The target is an HTH crp-type domain-containing protein from Vagococcus fluvialis.

Target sequence: MQTIKLQDSSNNYLSTALFSGEERLCSYILDGSYKHHFQDNLRDVSETLGLSYRHVSRLLKKLVDEQIIERQTSGYYITNEDVLRKLSMTHKRD

Starting antibody Fv, numbered sequentially along each chain: VH: QVQLVQSGAEVKKPGSSVKVSCKASGGTDTDDIVHWVRQAPGQGLEWIGRIWPLADFTNYNQKFKGRATITADKSTSTAYMELSSLRSEDTAVYYCARKNHDDDSSDWYWGQGTLVTVSS VL: QIQLTQSPSSLSASVGDRVTITCSASSSISNVYWYQQKPGKAPKAWIYYGSHLASGVPSRFSGSGSGTDYTLTISSLQPEDFATYYCQQTTWWGSTFGGGTKVEIK

In silico complex, binder last:
């Protein structure tokens, strides 16, 4: 029997039950952005984060409504990276 | 359904301060952003500022810079707006409001308003 | 500081009329909200993102525009549409309202 060593990604968003959906989404956006552009479809985001499609939709709408990200033809542009960082898992608590 | 209940009406003298509270109930705690807006008698709406407690982020209309202080207590779901150095033109109804971020009901939830009268 | 200028400041129209209200921004904006306010009451969200009707808003209302110029249109004015309408923009650093448009029904 071969033992496969699981090299868990320390960024596994499903295994971090201590963080809210908002914190997980903000971290995901930061991790997955390139030159302030984030482009994943909502189904992939939902599956990766373990959040319902409606919950992801609501959280993204909140970020757009508060002008932290901007809706584009394809994906989103990050307009306020500092707020996303403050909301992310990497900036919460010691 | 989110409900916002504000503190009662106040009568203040010029030069003093007022602190209005806004308690949220019946909603989700993920919608913790609170905006403050006022409306002077016979006039339009005027945005005062916003607090986003989870982001530790507060910002103000430049008109109120140095006079307005917006705070929140997450443990009681209560936001506060304090306006100092009051003048007669600060007489207005002060509203707190939260955005509903759901696609199906992208409404604002408004508090009932708090009348602040500044008179000598 | 983005200023919003609404036009007209007031209007009178008959039931059944088509009414158009404009909101012009001093620089390009990405979000416009519209509110209806009746005397003695808090404003109600009416249109968001320039064109999406809030829950319960009749289909005779519509919103359009982009950049600096936005409109709210009532295709066939009804007695219950008597109110003041405000436009608003919101950014992470601030928000502003237009001066309002009072709609009176003859």

Every structure described here, and every gain, loss or lack of effect, is computed rather than measured.

The first variant carries heavy p.Asp104Tyr, at a CDR-H3 aspartate with no lasting contact with the target. The edit is predicted to impair binding, so the starting design remains the parent. The variant cannot be placed reliably on the target, and the contacts do not explain the loss.

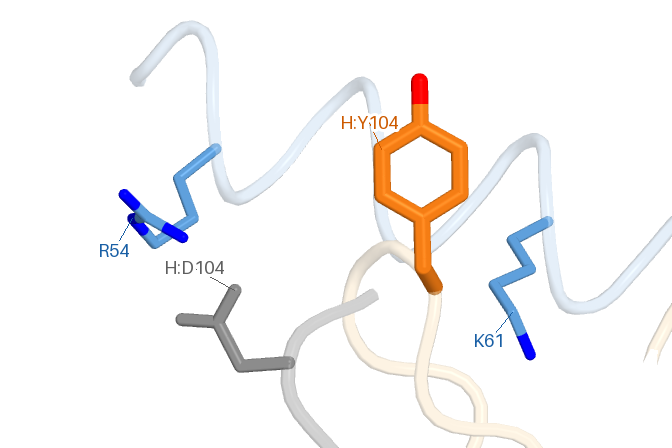
Heavy p.Asp104Tyr is overlaid on the parent's pose near target Arg54 and Lys61, with the old side chain gray, the new one orange and target residues blue. Each close-up shows one of several predicted models, with close polar atoms joined by dashes; the discussion ignores those that don't recur across predictions.

Light p.Tyr49Ser replaces a CDR-L2 tyrosine that rests against target Lys61 and Asp65 and hydrogen-bonds to the latter. Predicted affinity is essentially unchanged, and the parent is kept. Serine makes no persistent contact, which suggests that the tyrosine's interactions add little net benefit.

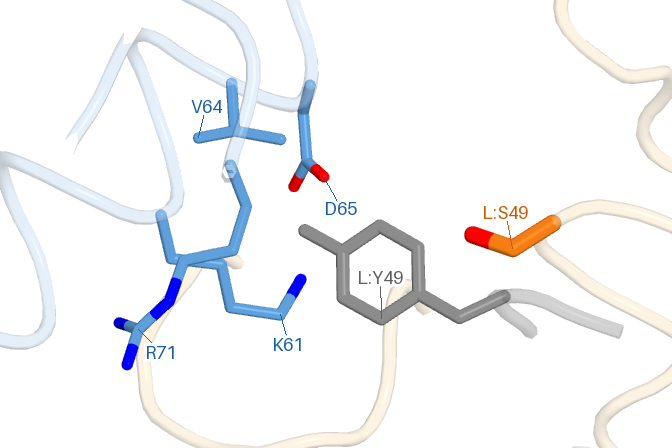
Light p.Tyr49Ser is shown with target Lys61, Val64, Asp65 and Arg71.

Heavy p.Thr30Asp alters a CDR-H1 threonine that has no steady partner on the target. This variant is predicted to bind more tightly and becomes the parent. The aspartate forms a salt bridge with target Arg58, hydrogen-bonds to His55, touches Leu59 and makes a backbone hydrogen bond to Lys62. Heavy Thr28 and Leu54 also gain contacts. Placing an acid beside this basic helix probably outweighs repulsion from nearby target Glu22.

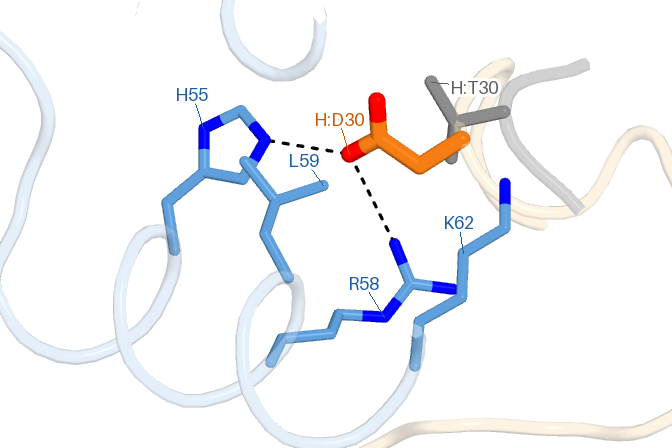
Heavy p.Thr30Asp is shown with target His55, Arg58, Leu59 and Lys62.

The next variant pairs heavy p.His101Tyr with light p.Thr90Tyr. The CDR-H3 histidine lies against target Lys62 and Asp65, while the CDR-L3 threonine only grazes target Gln67. The pair is expected to enhance affinity, and both edits are carried forward. Heavy Tyr101 spans target Arg58, Lys62 and Asp65, and light Tyr90 lies on target Glu66 and makes a backbone hydrogen bond to Gln67. Both tyrosines hydrogen-bond to target Glu66. A ring with a hydroxyl plausibly suits these charged side chains, covering their stems while pairing with a carboxylate, though neither edit can be credited alone.

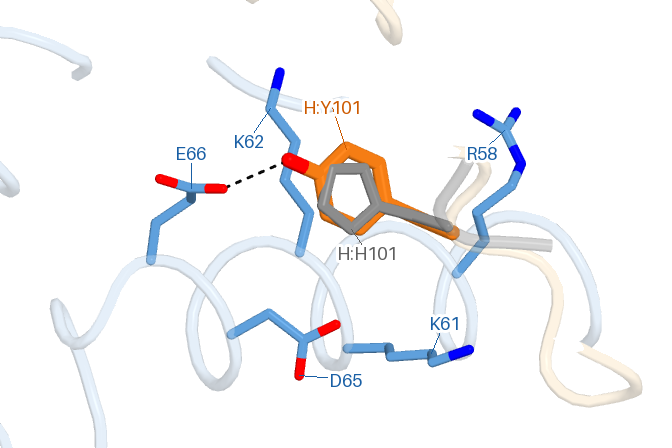
Heavy p.His101Tyr is shown with target Arg58, Lys62, Asp65 and Glu66.

Heavy p.Asp102Gly removes a CDR-H3 side chain that forms salt bridges with target Arg54 and Arg58. Binding is predicted to stay much the same, and the edit is not adopted. Glycine keeps only a backbone hydrogen bond to target Lys61. The bridges may do little more than repay the cost of stripping water from their charges.

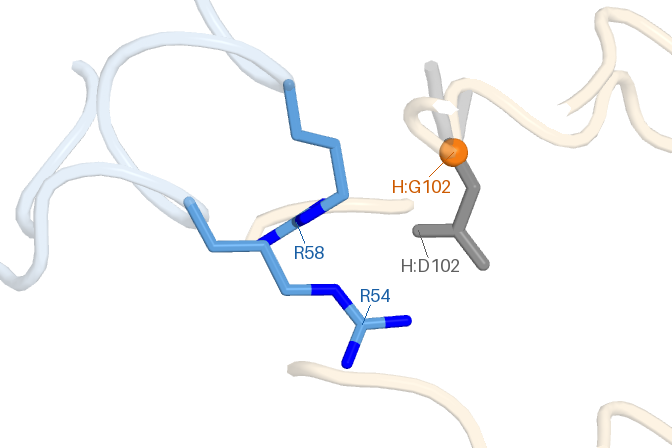
Heavy p.Asp102Gly is shown with target Arg54 and Arg58.

Heavy p.Ala55Ile and light p.Ser30Lys change a CDR-H2 alanine that touches target Leu87 and a CDR-L1 serine without a stable contact. The expected effect on affinity is neutral, so the parent stands. The isoleucine reaches target Lys86 as well as Leu87, and the lysine pairs with target Glu70. Heavy Leu54 meanwhile loses target Glu23, so gains and losses may cancel.

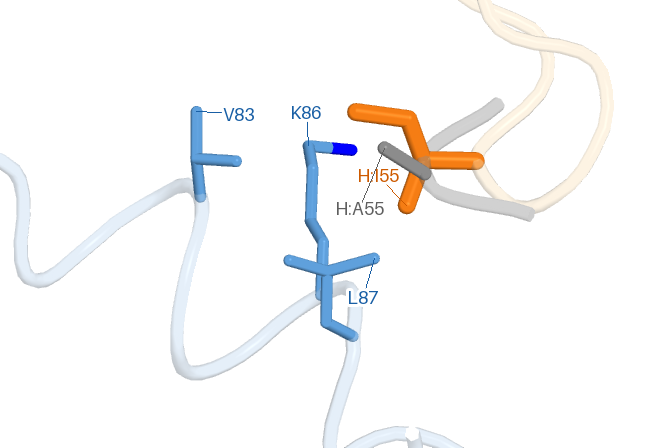
Heavy p.Ala55Ile is shown with target Val83, Lys86 and Leu87.

In CDR-H3, heavy p.Lys99Asn and p.Ser106Glu replace a lysine salt-bridged to target Asp65 and a serine hydrogen-bonded to target Lys61. Predicted affinity is much lower, and both edits are dropped. The asparagine just brushes target Glu66, the glutamate finds no steady partner, and heavy Asp30 loses its bridge to target Arg58. An already acidic loop may become too negative to sit near target Asp65 and Glu66.

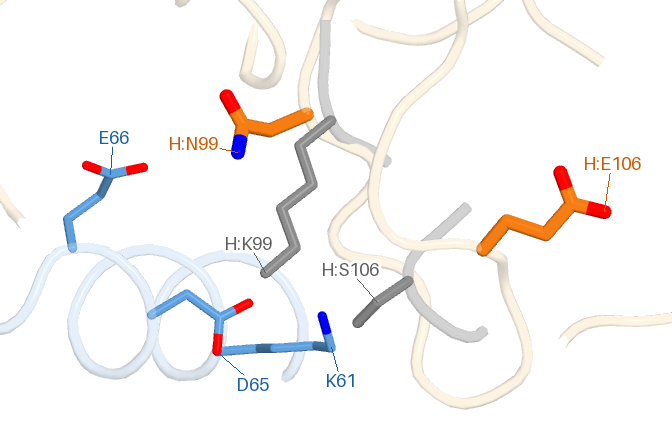
Heavy p.Lys99Asn and p.Ser106Glu are shown with target Lys61, Asp65 and Glu66.

Heavy p.Leu54Thr comes with light p.Thr91Gln and p.Trp93Tyr. The CDR-H2 leucine contacts target Glu22, Glu23, Leu87 and Lys92. In CDR-L3, the threonine skims target Gln67 and the tryptophan has no regular contact. The combination is predicted to improve binding and becomes the parent. Heavy Thr54 stays against target Glu23 and Leu87 and hydrogen-bonds to Glu22, as heavy Trp52 now does too. Heavy Asp32 gains a bridge to target Arg58, while heavy Asp30 loses some contacts but no longer sits close to target Glu22. Since the light edits add no contacts, a small hydroxyl-bearing residue beside the two target glutamates is the likeliest cause, although it is not tested alone.

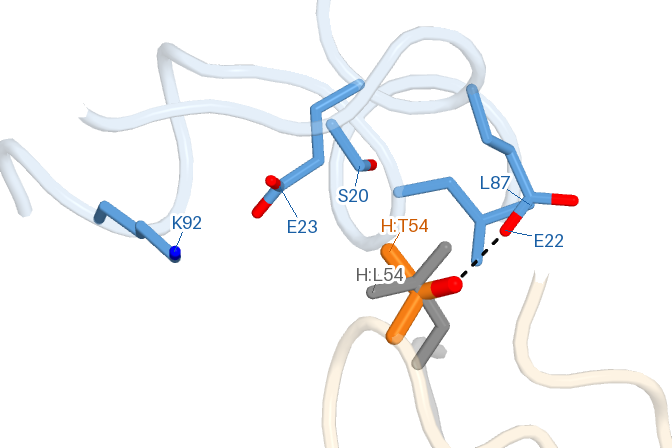
Heavy p.Leu54Thr is shown with target Glu22, Glu23, Leu87 and Lys92.

Another variant combines heavy p.Thr28Tyr and p.Lys99Arg with light p.Tyr90Gln. In the parent, the threonine grazes target Arg58, the lysine pairs with target Asp65, and the tyrosine engages target Glu66 and Gln67. The variant is predicted to bind more weakly and is set aside. Heavy Tyr28 reaches target Arg54 and Arg58, but heavy Arg99 touches target Asp65 without a salt bridge, and light Gln90 scarcely meets the target. Losing the tyrosine's hold on target Glu66 may be part of the cost.

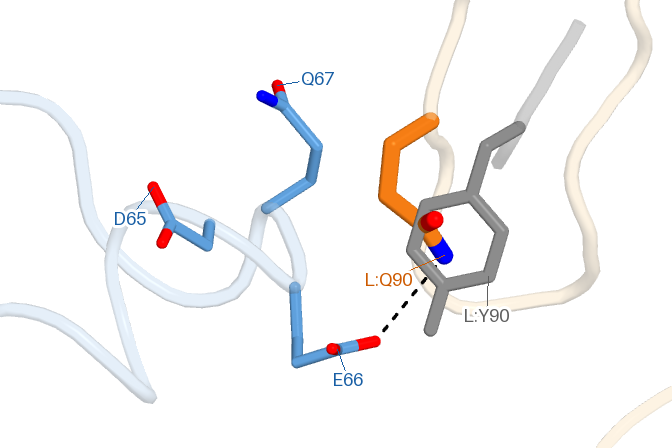
Light p.Tyr90Gln is shown with target Asp65, Glu66 and Gln67.

Heavy p.Lys99Val and p.Ser105Arg are joined by light p.Gln91Val. The old residues respectively form a salt bridge with target Asp65, a backbone hydrogen bond to Lys61 and a marginal contact with Gln67. Predicted affinity hardly moves, and the parent is retained. Heavy Val99 loses contact, heavy Arg105 keeps the backbone bond, and light Val91 settles against target Gln67. The lysine's bridge appears dispensable here, perhaps because heavy Ser106 takes up target Asp65.

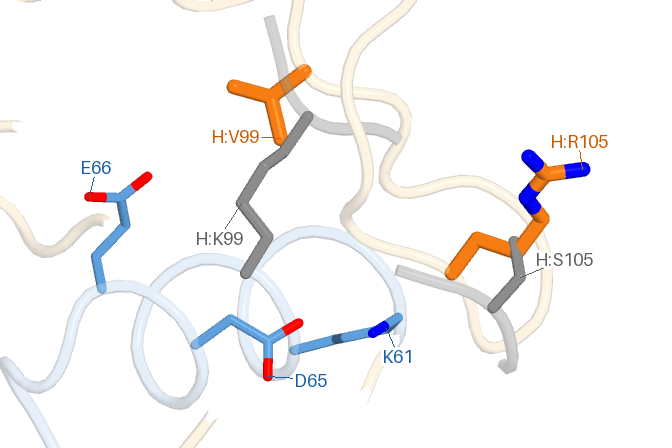
Heavy p.Lys99Val and p.Ser105Arg are shown with target Lys61, Asp65 and Glu66.

Heavy p.Trp52Val, p.Tyr101Lys and p.Ser105Trp are tried together. The CDR-H2 tryptophan sits among target Glu22, Lys62, Leu63, Glu66, Ile68 and Leu87. The tyrosine lies along the target's surface from Arg58 to Glu66, and the serine makes a backbone bond to target Lys61. These edits are expected to reduce affinity sharply and are discarded. No dependable model of the complex emerges. Removing two well-packed rings is a plausible cause, but the individual effects cannot be separated.

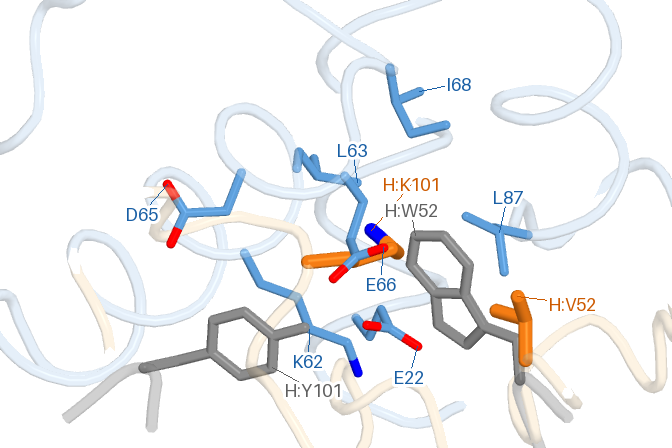
Heavy p.Trp52Val and p.Tyr101Lys are overlaid on the parent's pose with target Glu22, Lys62, Leu63, Asp65, Glu66, Ile68 and Leu87.

Heavy p.Asp32Asn neutralizes a CDR-H1 aspartate that bridges to target Arg58 and Lys62. No appreciable change in binding is predicted, and the aspartate stays. The asparagine hydrogen-bonds to target Lys62 while heavy Asp31 takes over target Arg58, suggesting that the acids of this loop can cover for one another.

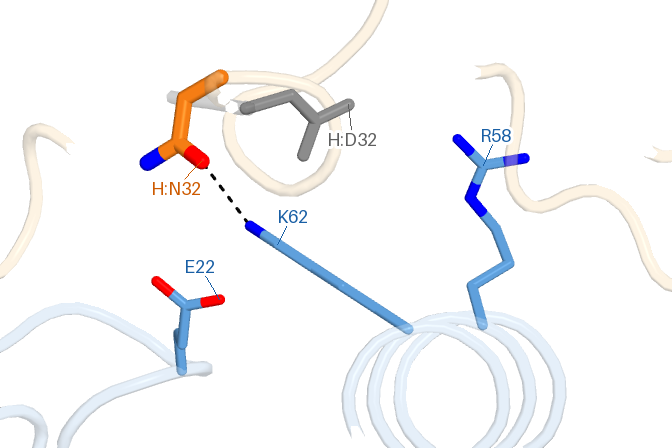
Heavy p.Asp32Asn is shown with target Glu22, Arg58 and Lys62.

Heavy p.Tyr101Arg exchanges the ring that covers target Arg58, Lys62 and Asp65 and hydrogen-bonds to Glu66. The variant is predicted to bind far more weakly and is not kept. The arginine still touches target Lys62 and forms salt bridges with Asp65 and Glu66, yet both it and heavy Asp32 lack the parent's interactions with target Arg58. On this mixed-charge surface, complementing the acids apparently cannot replace a neutral ring that also suits the bases.

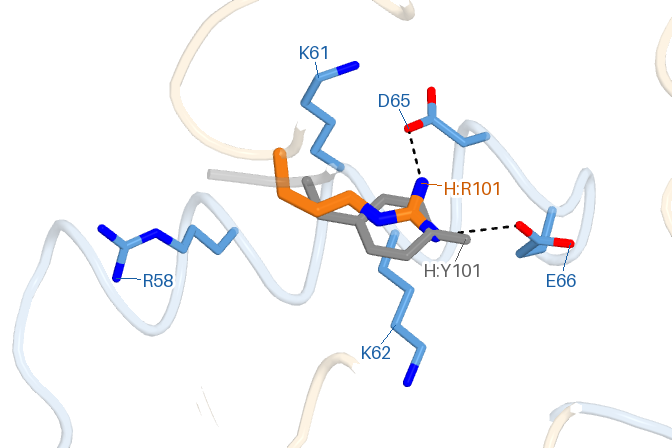
Heavy p.Tyr101Arg is shown with target Arg58, Lys62, Asp65 and Glu66.

Heavy p.Trp52Ile and p.Ala55Ile replace the tryptophan lodged against target Leu63, Ile68 and Leu87 and an alanine that now touches target His91. The pair is predicted to impair binding, leaving the parent in place. Heavy Ile52 makes only glancing contacts, heavy Ile55 meets target Lys86 and Leu87, and the hydrogen bonds from heavy 52 and 54 to target Glu22 disappear. Because heavy p.Ala55Ile occurs in an earlier neutral variant, the missing indole is the more probable cause.

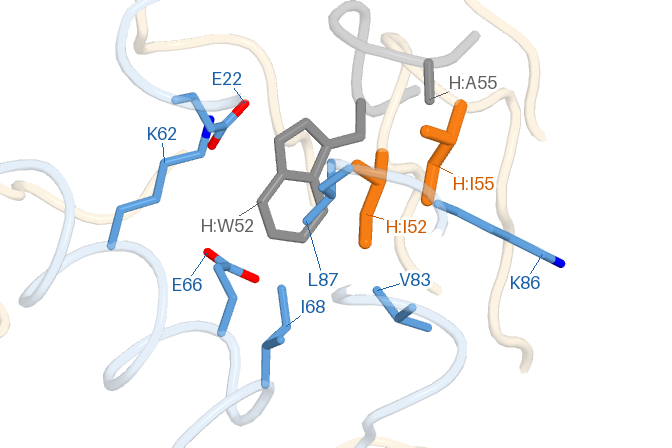
Heavy p.Trp52Ile and p.Ala55Ile are shown with target Glu22, Ile68, Val83, Lys86 and Leu87.

Heavy p.Asn100Val and light p.Tyr90Leu alter an asparagine that brushes target Lys61 and the tyrosine bonded to target Glu66 and Gln67. Predicted affinity is lower, and neither edit is retained. The valine has no steady contact, and the leucine keeps only the backbone bond to target Gln67. This again suggests, without isolating it, a role for the tyrosine's contact with target Glu66.

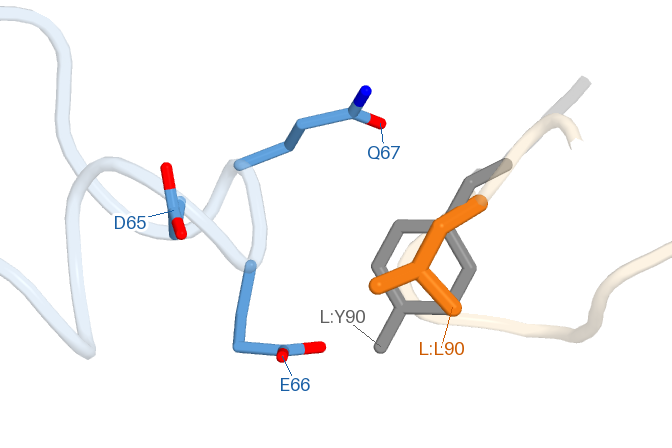
Light p.Tyr90Leu is shown with target Asp65, Glu66 and Gln67.

Heavy p.Phe57Glu and p.Asp102Gly accompany light p.Trp92Phe. The phenylalanine rests on target Val83 and Lys86, and the aspartate pairs with target Arg58. The tryptophan touches target Val83 and makes a backbone hydrogen bond to Gln67. The edits are expected to reduce affinity greatly and are dropped. The variant has no trustworthy bound structure. As the glycine edit alone is neutral in an earlier parent, reduced aromatic cover of target Val83 is a reasonable suspect.

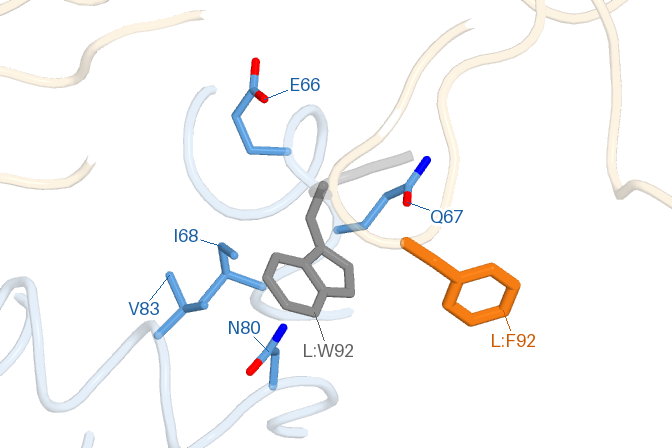
Light p.Trp92Phe is overlaid on the parent's pose with target Gln67, Ile68, Asn80 and Val83.

Heavy p.Trp52Arg and light p.Trp92Glu put charges in place of two tryptophans, the first against target Leu63, Ile68 and Leu87 and the second against target Val83. They are predicted to impair binding severely, and the parent is kept. The new contacts cannot be modelled with confidence, but charged groups are probably poor partners for this nonpolar patch.

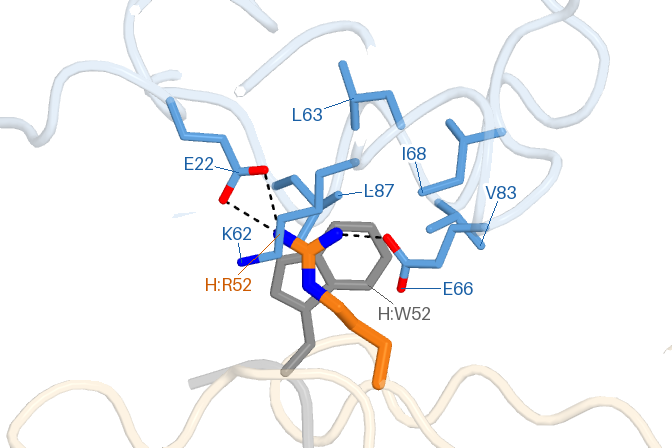
Heavy p.Trp52Arg is shown with target Glu22, Leu63, Ile68, Val83 and Leu87.

The best design therefore carries heavy p.Thr30Asp, p.Leu54Thr and p.His101Tyr with light p.Thr90Tyr, p.Thr91Gln and p.Trp93Tyr. It is predicted to bind far more tightly than the starting design, with moderate confidence in the modelled interface.

Final sequence: VH: QVQLVQSGAEVKKPGSSVKVSCKASGGTDDDDIVHWVRQAPGQGLEWIGRIWPTADFTNYNQKFKGRATITADKSTSTAYMELSSLRSEDTAVYYCARKNYDDDSSDWYWGQGTLVTVSS VL: QIQLTQSPSSLSASVGDRVTITCSASSSISNVYWYQQKPGKAPKAWIYYGSHLASGVPSRFSGSGSGTDYTLTISSLQPEDFATYYCQQYQWYGSTFGGGTKVEIK

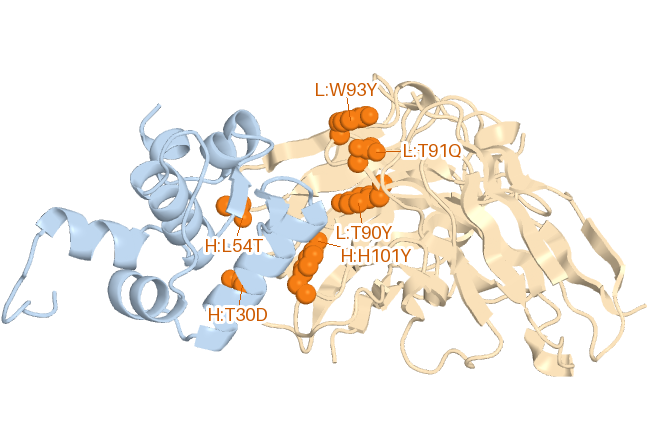
The final complex is shown with the target pale blue, the binder pale orange and side chains that differ from the start as orange spheres.

Against this target, the predictions favor an interface built on aromatic side chains. Heavy Trp52 covers target Leu63, Ile68 and Leu87, with heavy Phe57 and light Trp92 over neighboring target Val83. Tyrosines at heavy 101 and light 90 combine ring packing with hydrogen bonds to target Glu66. Of these positions, only heavy 101 is tested by a single edit. Around them, the predictions favor aspartate at heavy 30, although heavy Asp32 holds the CDR-H1 salt bridges to target Arg58 and Lys62 in the final model, and probably a small hydrogen-bond donor at heavy 54 beside target Glu22.

Light 49 and heavy 32 and 102 each tolerate the single substitution tried, and added salt bridges are no guarantee of higher predicted affinity. The changes to avoid are smaller or charged replacements for the central aromatics, tyrosine at heavy 104 and, more tentatively, further negative charge in CDR-H3.